The starting design was a 122-residue nanobody directed against a polyketide cyclase / dehydrase and lipid transport protein from Alteromonadaceae, or possibly one domain of it. All structures and effects on binding described here were computed rather than measured.

Target sequence: MFSISVERTVDKPIAEVFRILSDHANYSQFKAVDKSRLVKEGNDESNGLGAVREIQAAGATLHEEIVAFEPPYLLGYIITYSKPLPYKHELGEIRLTEKAGKTHVHWRSRGHINIPLLGNWYFDKQVEKVGQRAFGSILKFIDNMPAPSAK

Starting nanobody: QVQLQESGGGLVQPGGSLRLSCSASGSIGSILAMGWYRQALGKQRELVANIISTGIADYIDSVKGRFTISRDNAKNMVYLQMNSLKPEDTAVYFCNAFILLDDETGEIREYWGQGTQVTVSS

Computed backbone of the complex, before any changes:
């Protein structure tokens, strides 16, 4: 089973950090993500509960369904489609809390790679390594973004 | 570009043997896993055997004891030795590979060969 857990305190307001992380069609702004789009709009909000995003990164295509949406604190998702590696995804969670005017982000992902006849352990370790790097780079990018213009 | 090429298919009598080969060529990164799939006429493609870079291999139950997957890392080759062949083994056999193209990004790509026909008939 892979188990990814990345934390970072981001020097941005919590509402701004949540907006960026829930802007599913715009994940291609992150170096780790090649393409992103919204495949299905959410039930009440386009980026909210029931939304499905497609992420293309590191040769993979993932569809992720939003299963928890509690702005500005919680974004939960599950991988429902994946290529080339077949994910059996158990948890996708981005949790935000306010800390002294900054935003603490805890990004977790847990599951296993379900290739018949081959061990979950082999590909799980590769996915864990890559995922920790990707999540870390995304949060670092958000932390280092310039403040929006006040014009 | 990575290319996979199978060879070694053919017509054989029940109880006979064949050895399939798959060569990987092109801009090859690290081959994480290779495998053999087969597709019989009118059926879905099914996994037959897999082998990872460390040499650990596994098989579906219907071929255990009859088929052996092996690899030659120096030649970027994978083999499927098929013994005690049965008419039920008749299918197109496809080579498959998962290749890590870039360790920094973790980019893994899946590649398929064109397939080679195996026919087991008297």
């Amino acid at each position: 089973m892979f188990s990814i857990s990345v934390e970072r305190t981001v020097d941005k307001p919590i509402a701004e950090v949540f907006r960026i992380l829930s802007d599913h069609a715009n994940y291609s702004q992150f170096k780790a993500v090649d393409k992103s789009r919204l495949v299905k709009e959410g039930n009440d909000e386009s980026n909210g509960l029931g939304a499905v995003r497609e992420i293309q990164a590191a040769g993979a295509t993932l569809h992720e369904e939003i299963v928890a949406f509690e702005p500005p604190y919680l974004l939960g998702y599950i991988i429902t489609y994946s290529k080339p590696l077949p994910y059996k995804h158990e948890l996708g969670e981005i949790r935000l809390t306010e800390k002294a005017g900054k935003t603490h982000v805890h990004w977790r992902s847990r599951g296993h790679i379900n290739i018949p006849l081959l061990g979950n352990w082999y590909f799980d370790k590769q996915v864990e390594k890559v995922g920790q790097r990707a999540f870390g780079s995304i949060l670092k990018f958000i932390d280092n973004m310039p403040a929006p213009s006040a014009k | 570009q990575v290319q996979l090429q199978e060879s070694g298919g053919g017509l054989v009598q029940p109880g006979g043997s064949l050895r399939l080969s798959c060569s990987a060529s092109g801009s090859i990164g690290s081959i994480l896993a290779m495998g053999w799939y087969r597709q019989a006429l009118g059926k879905q493609r099914e996994l037959v055997a897999n082998i990872i870079s460390t040499g650990i291999a596994d098989y579906i139950d219907s071929v255990k004891g009859r088929f052996t997957i092996s690899r030659d890392n120096a030649k970027n080759m994978v083999y499927l030795q098929m013994n005690s062949l049965k008419p039920e083994d008749t299918a197109v056999y496809f080579c498959n590979a998962f290749i890590l193209l870039d360790d920094e990004t973790g980019e893994i790509r899946e590649y398929w060969g064109q397939g080679t026909q195996v026919t087991v008939s008297s």

Residues are numbered sequentially along each chain, not by an antibody scheme. The nanobody sat against a largely hydrophobic target loop, Ile115 to Trp121, and the adjoining helix bearing Tyr122 and Phe123. It covered this surface with Leu32 and Ala33 of CDR1, framework Leu47, Asn50, Ile52 and Asp58 of CDR2, and Phe98 of CDR3. CDR3 also reached two other target loops, at Ala58 and Gly59 and at Pro84 and Leu85.

## Round 1: Ser53→Trp

Due to Ser53→Trp, the predicted interaction was undermined. The CDR2 serine had made no steady contact with the target, and the variant could not be placed with confidence. The bulky indole may have lacked room, although no contact established this. The starting design remained the incumbent.

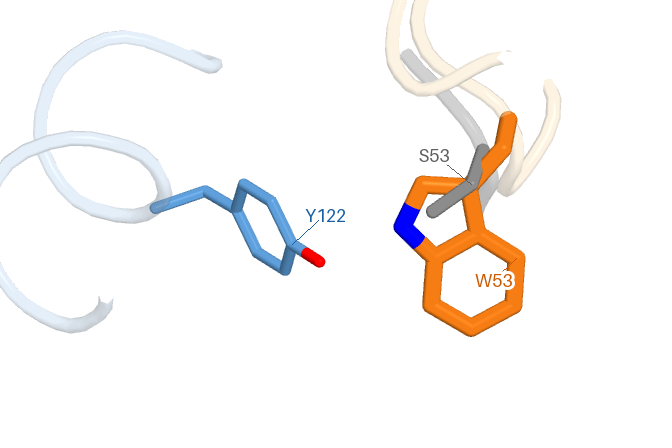
Ser53→Trp beside target Tyr122, with the old side chain in gray, the new one in orange and the target in blue. Throughout, dashed lines are the polar contacts of just the one model drawn; only those that persist from model to model count as bonds in the text.

## Round 2: Ile108→Leu

Binding after Ile108→Leu was predicted to be stronger, and the variant became the incumbent. The CDR3 isoleucine had only grazed target Ala58, Pro84 and Gln126. Leucine settled against target Leu85 and Phe123 and formed a backbone-to-backbone hydrogen bond with Ala58, although binder Glu107 lost contact with target Gly59. Moving the side-chain branch away from the backbone probably let the loop fit more closely.

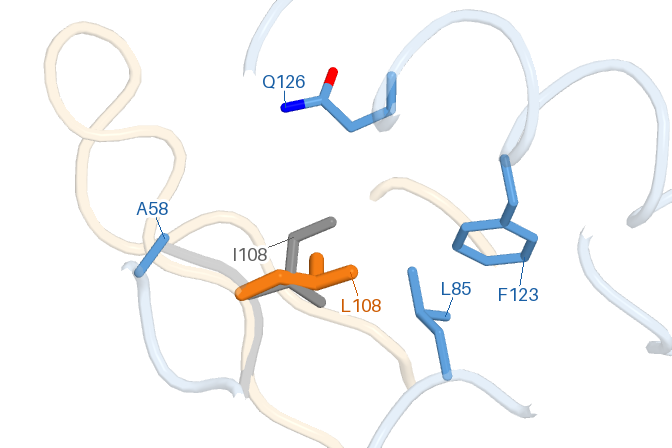
Ile108→Leu with target Ala58, Leu85, Phe123 and Gln126.

## Round 3: Glu110→Ser

The Glu110→Ser variant was dropped, as it was predicted to bind far worse. The CDR3 glutamate had rested against target Pro84, whereas serine gave no reliable model of the complex. Glutamate's methylene groups can pack against a proline ring, and serine may have been too short to do so.

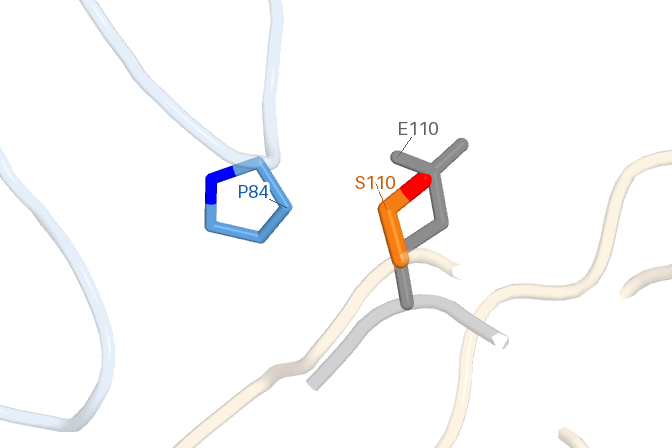
Glu110→Ser beside target Pro84.

## Round 4: Ile52→Thr

With Ile52→Thr, the modelled interaction was reinforced, and the mutation was carried forward. This CDR2 isoleucine had touched target Leu118 and Trp121 in the starting design but had no steady partner in the incumbent. Threonine packed against target Tyr122. Still β-branched, but smaller and more polar, it may have fitted more easily beside the phenol ring.

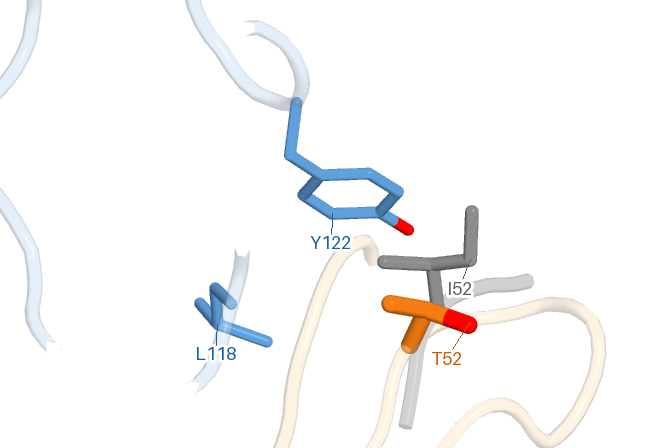
Ile52→Thr with target Leu118 and Tyr122.

## Round 5: Phe98→Ala

Predicted binding after Phe98→Ala was far weaker. The CDR3 phenylalanine had lain among target Pro84, Leu85, Ile115 and Phe123, bridging two loops and the helix. The variant found no dependable placement, presumably because a methyl group left this hydrophobic space unfilled.

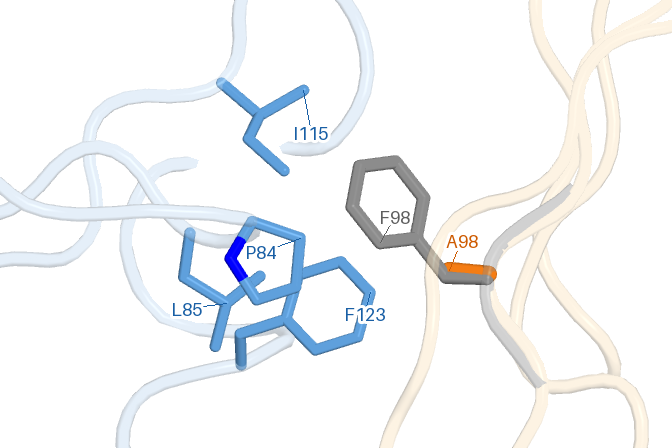
Phe98→Ala, laid onto the earlier design's pose, with target Pro84, Leu85, Ile115 and Phe123.

## Round 6: Phe98→Ile

The Phe98→Ile variant was discarded, with much poorer computed binding. No convincing arrangement replaced the ring's contacts with target Pro84, Leu85, Ile115 and Phe123. Hydrophobicity alone thus seemed insufficient, and the site probably needed the reach and flat shape of an aromatic ring.

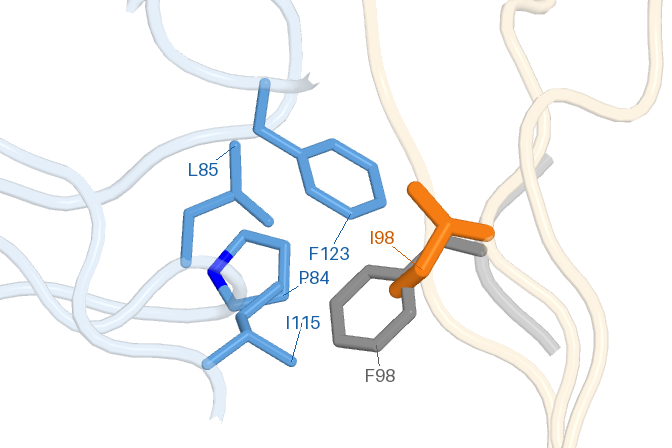
Phe98→Ile among target Pro84, Leu85, Ile115 and Phe123.

## Round 7: Thr52→Asp

Thr52→Asp undermined the predicted interaction, so threonine stayed. Both residues packed against target Tyr122, and the contacts did not explain the difference. Aspartate may have paid a price for shedding water from its charge beside a largely nonpolar surface.

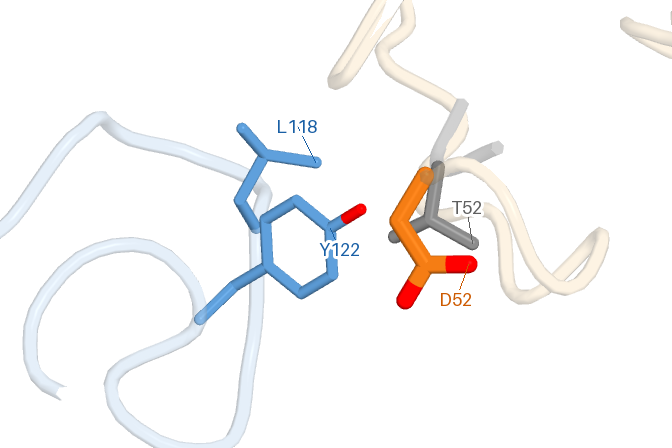
Thr52→Asp with target Leu118 and Tyr122.

## Round 8: Gly106→Arg

Binding after Gly106→Arg was computed to be far weaker. The CDR3 glycine had only brushed target Ala58, Gln126 and Val130, and with arginine the binding mode became uncertain. The loop may have needed glycine's conformational freedom, or a long cationic side chain may have been unwelcome near target Lys129 and Arg133.

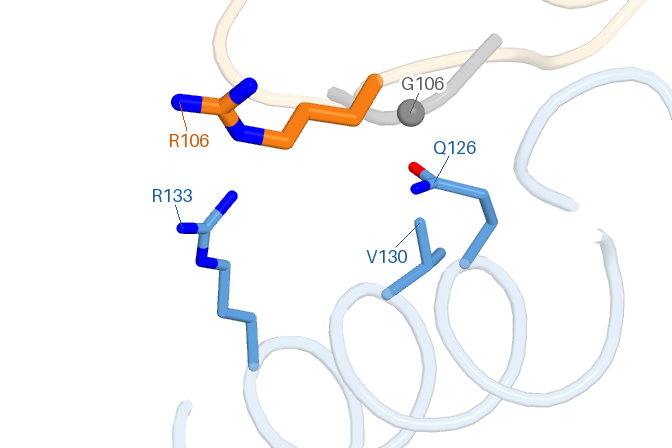
Gly106→Arg with target Gln126, Val130 and Arg133.

## Round 9: Asn50→Val

The Asn50→Val variant was set aside, being predicted to bind far worse. In CDR2, valine preserved asparagine's packing against target Leu117 and Leu118 but lost its hydrogen bond to the backbone of Pro116. A new contact between binder Ile56 and target Trp121 did not compensate. The amide probably mattered because even a hydrophobic loop has polar backbone groups that need partners when buried.

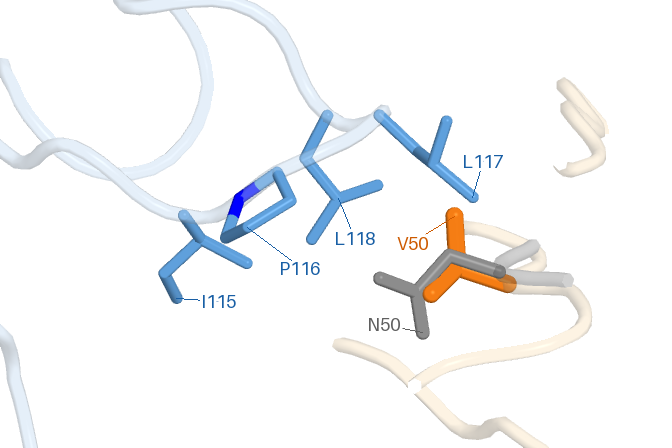
Asn50→Val beside target Ile115, Pro116, Leu117 and Leu118.

## Round 10: Phe98→Tyr

Owing to Phe98→Tyr, the modelled interaction was weakened. Tyrosine retained contact with target Leu85, Ile115 and Phe123 but exchanged Pro84 for Leu118. Binder Ala33 also parted from target Phe123, and binder Leu47 and Asn50 from target Leu117. Keeping the ring cost less than alanine or isoleucine had, but the added hydroxyl apparently disturbed the surrounding fit.

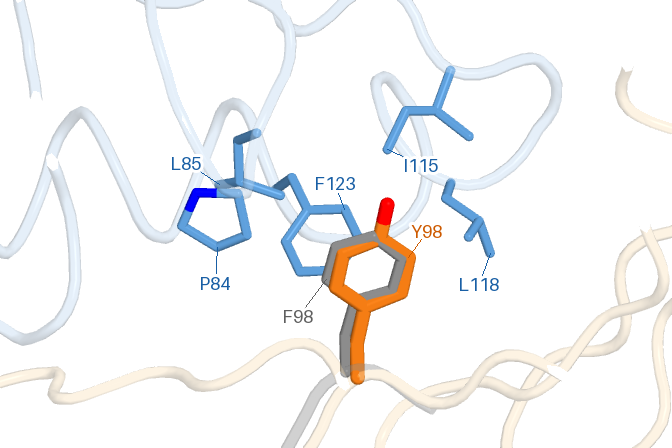
Phe98→Tyr with target Pro84, Leu85, Ile115, Leu118 and Phe123.

## Round 11: Thr52→Phe

Expected binding after Thr52→Phe was much weaker. Threonine had rested on target Tyr122, whereas the phenylalanine variant could not be positioned reliably. Together with the isoleucine and aspartate results, this suggested a confined site best suited to a small, uncharged residue.

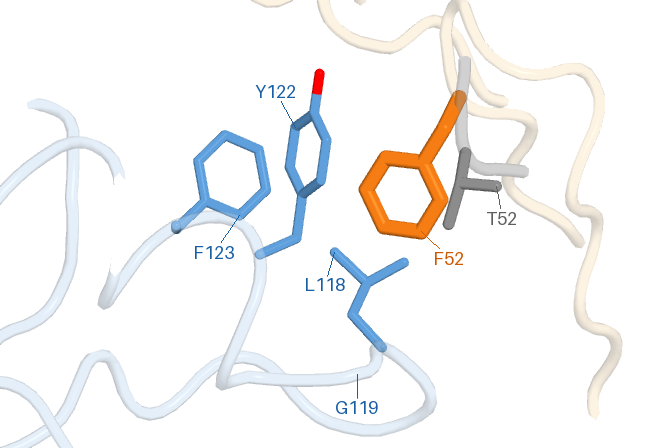
Thr52→Phe with target Leu118, Gly119, Tyr122 and Phe123.

## Round 12: Asp103→Glu

The Asp103→Glu variant brought no clear gain or loss in predicted binding, and the incumbent stood. Either CDR3 residue formed a salt bridge with target Lys129 and a backbone hydrogen bond to Arg133, although in the variant binder Leu100 no longer touched target Gln126. The flexible lysine could presumably meet a carboxylate at either length.

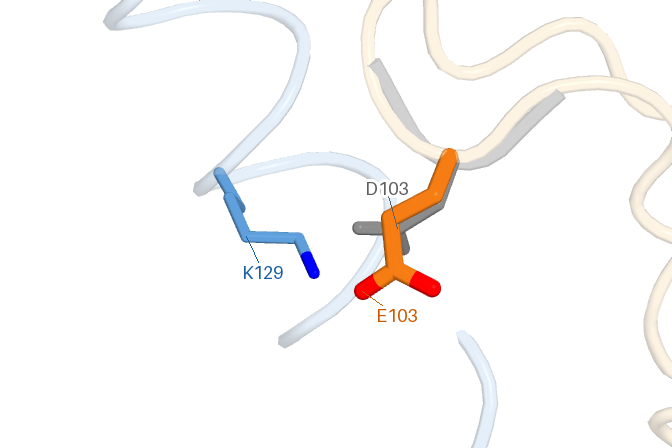
Asp103→Glu beside target Lys129.

## Round 13: Asp58→Val

Due to Asp58→Val, the computed interaction was severely undermined. Valine kept this CDR2 position's contact with target Leu117 and added Leu118, while binder Ile56 reached target Trp121. However, binder Asn50 lost both its hydrogen bond to target Pro116 and its packing against Leu117, and binder Ala33 lost target Leu118. The aspartate may have held Asn50 in position, a role that extra nonpolar contact could not replace.

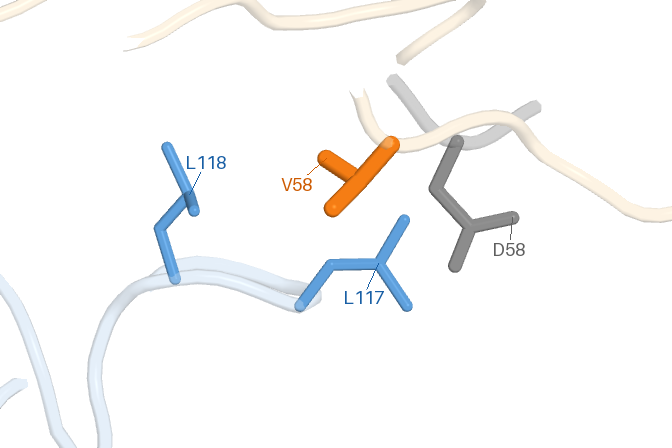
Asp58→Val with target Leu117 and Leu118.

## Round 14: Asn50→Phe

Binding after Asn50→Phe was predicted to be far weaker. Phenylalanine still touched target Leu118 but gave up Leu117 and the hydrogen bond to Pro116. Binder Leu32 gained target Gln126 as binder Leu100 lost it, and binder Ala33 came away from target Leu118 and Phe123. Bulk may have caused these shifts, but the loss shared with valine was the hydrogen bond, which again pointed to its importance.

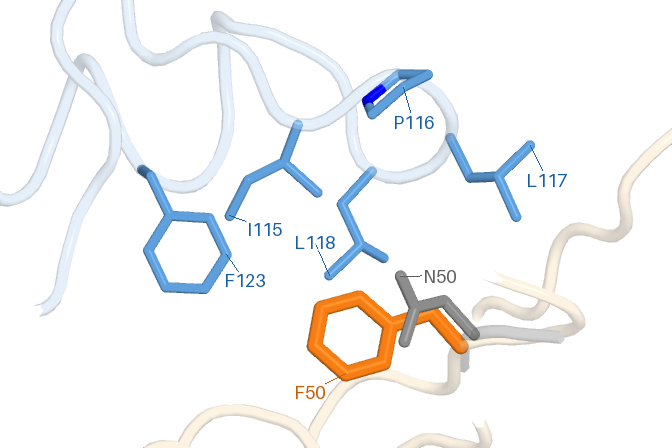
Asn50→Phe with target Ile115, Pro116, Leu117, Leu118 and Phe123.

## Round 15: Leu32→Phe

The Leu32→Phe variant was kept as the new incumbent, with better predicted binding. This CDR1 position retained its backbone hydrogen bond to target Tyr122 and its contact with Phe123, and now also packed against Tyr122 and Gln126. Binder Thr52 and Ile56 both gained target Trp121, while binder Ala33, Leu100 and Leu108 lost target Leu118, Gln126 and Phe123, respectively. Broader coverage of the target's aromatic patch seemed to outweigh these losses.

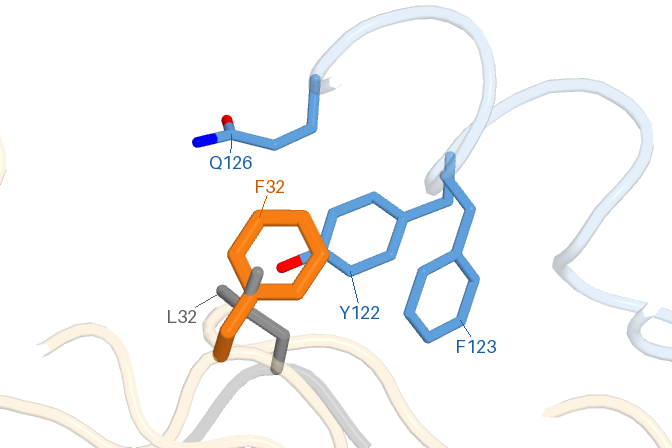
Leu32→Phe with target Tyr122, Phe123 and Gln126.

## Round 16: Phe32→Val

Phe32→Val sharply undermined the modelled interaction, and phenylalanine was retained. The ring had spanned target Tyr122, Phe123 and Gln126, whereas valine yielded no trustworthy placement. The preference for phenylalanine over both leucine and valine suggested that this position needed a large side chain to cover the helix.

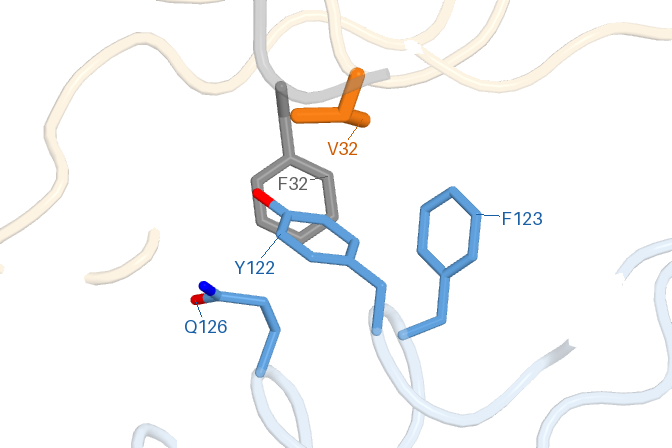
Phe32→Val with target Tyr122, Phe123 and Gln126.

## The resulting design and the target's preferences

The best design overall carried Leu32→Phe + Ile52→Thr + Ile108→Leu. It was predicted to bind far better than the starting nanobody, and its interface was modelled with confidence.

Final nanobody: QVQLQESGGGLVQPGGSLRLSCSASGSIGSIFAMGWYRQALGKQRELVANITSTGIADYIDSVKGRFTISRDNAKNMVYLQMNSLKPEDTAVYFCNAFILLDDETGELREYWGQGTQVTVSS

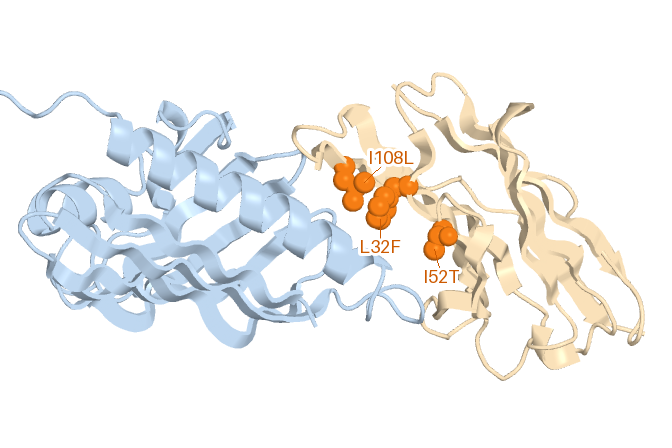
The whole final complex, with the target in pale blue, the binder in pale orange and the side chains that differ from the start as orange spheres.

The predictions favored a binder that covered the hydrophobic surface around target Phe123 with closely fitting side chains: phenylalanine at binder position 98 between the loops, phenylalanine at 32 against the helix, and leucine at 108 beside target Leu85. In CDR2 they favored a small, neutral threonine at 52 and an asparagine at 50 to bond with the backbone of target Pro116, possibly supported by binder Asp58. In CDR3 they favored keeping Gly106 and Glu110, while either acidic residue served at 103 opposite target Lys129.

The changes to avoid, by the same predictions, were shrinking binder positions 32, 98 or 110, adding a hydroxyl to the ring at 98, placing a negative charge at 52, and introducing bulk at 52, 53 or 106. Hydrophobic replacements at 50 and 58 were also strongly disfavored, so even this largely nonpolar site appeared to want a polar partner for its backbone.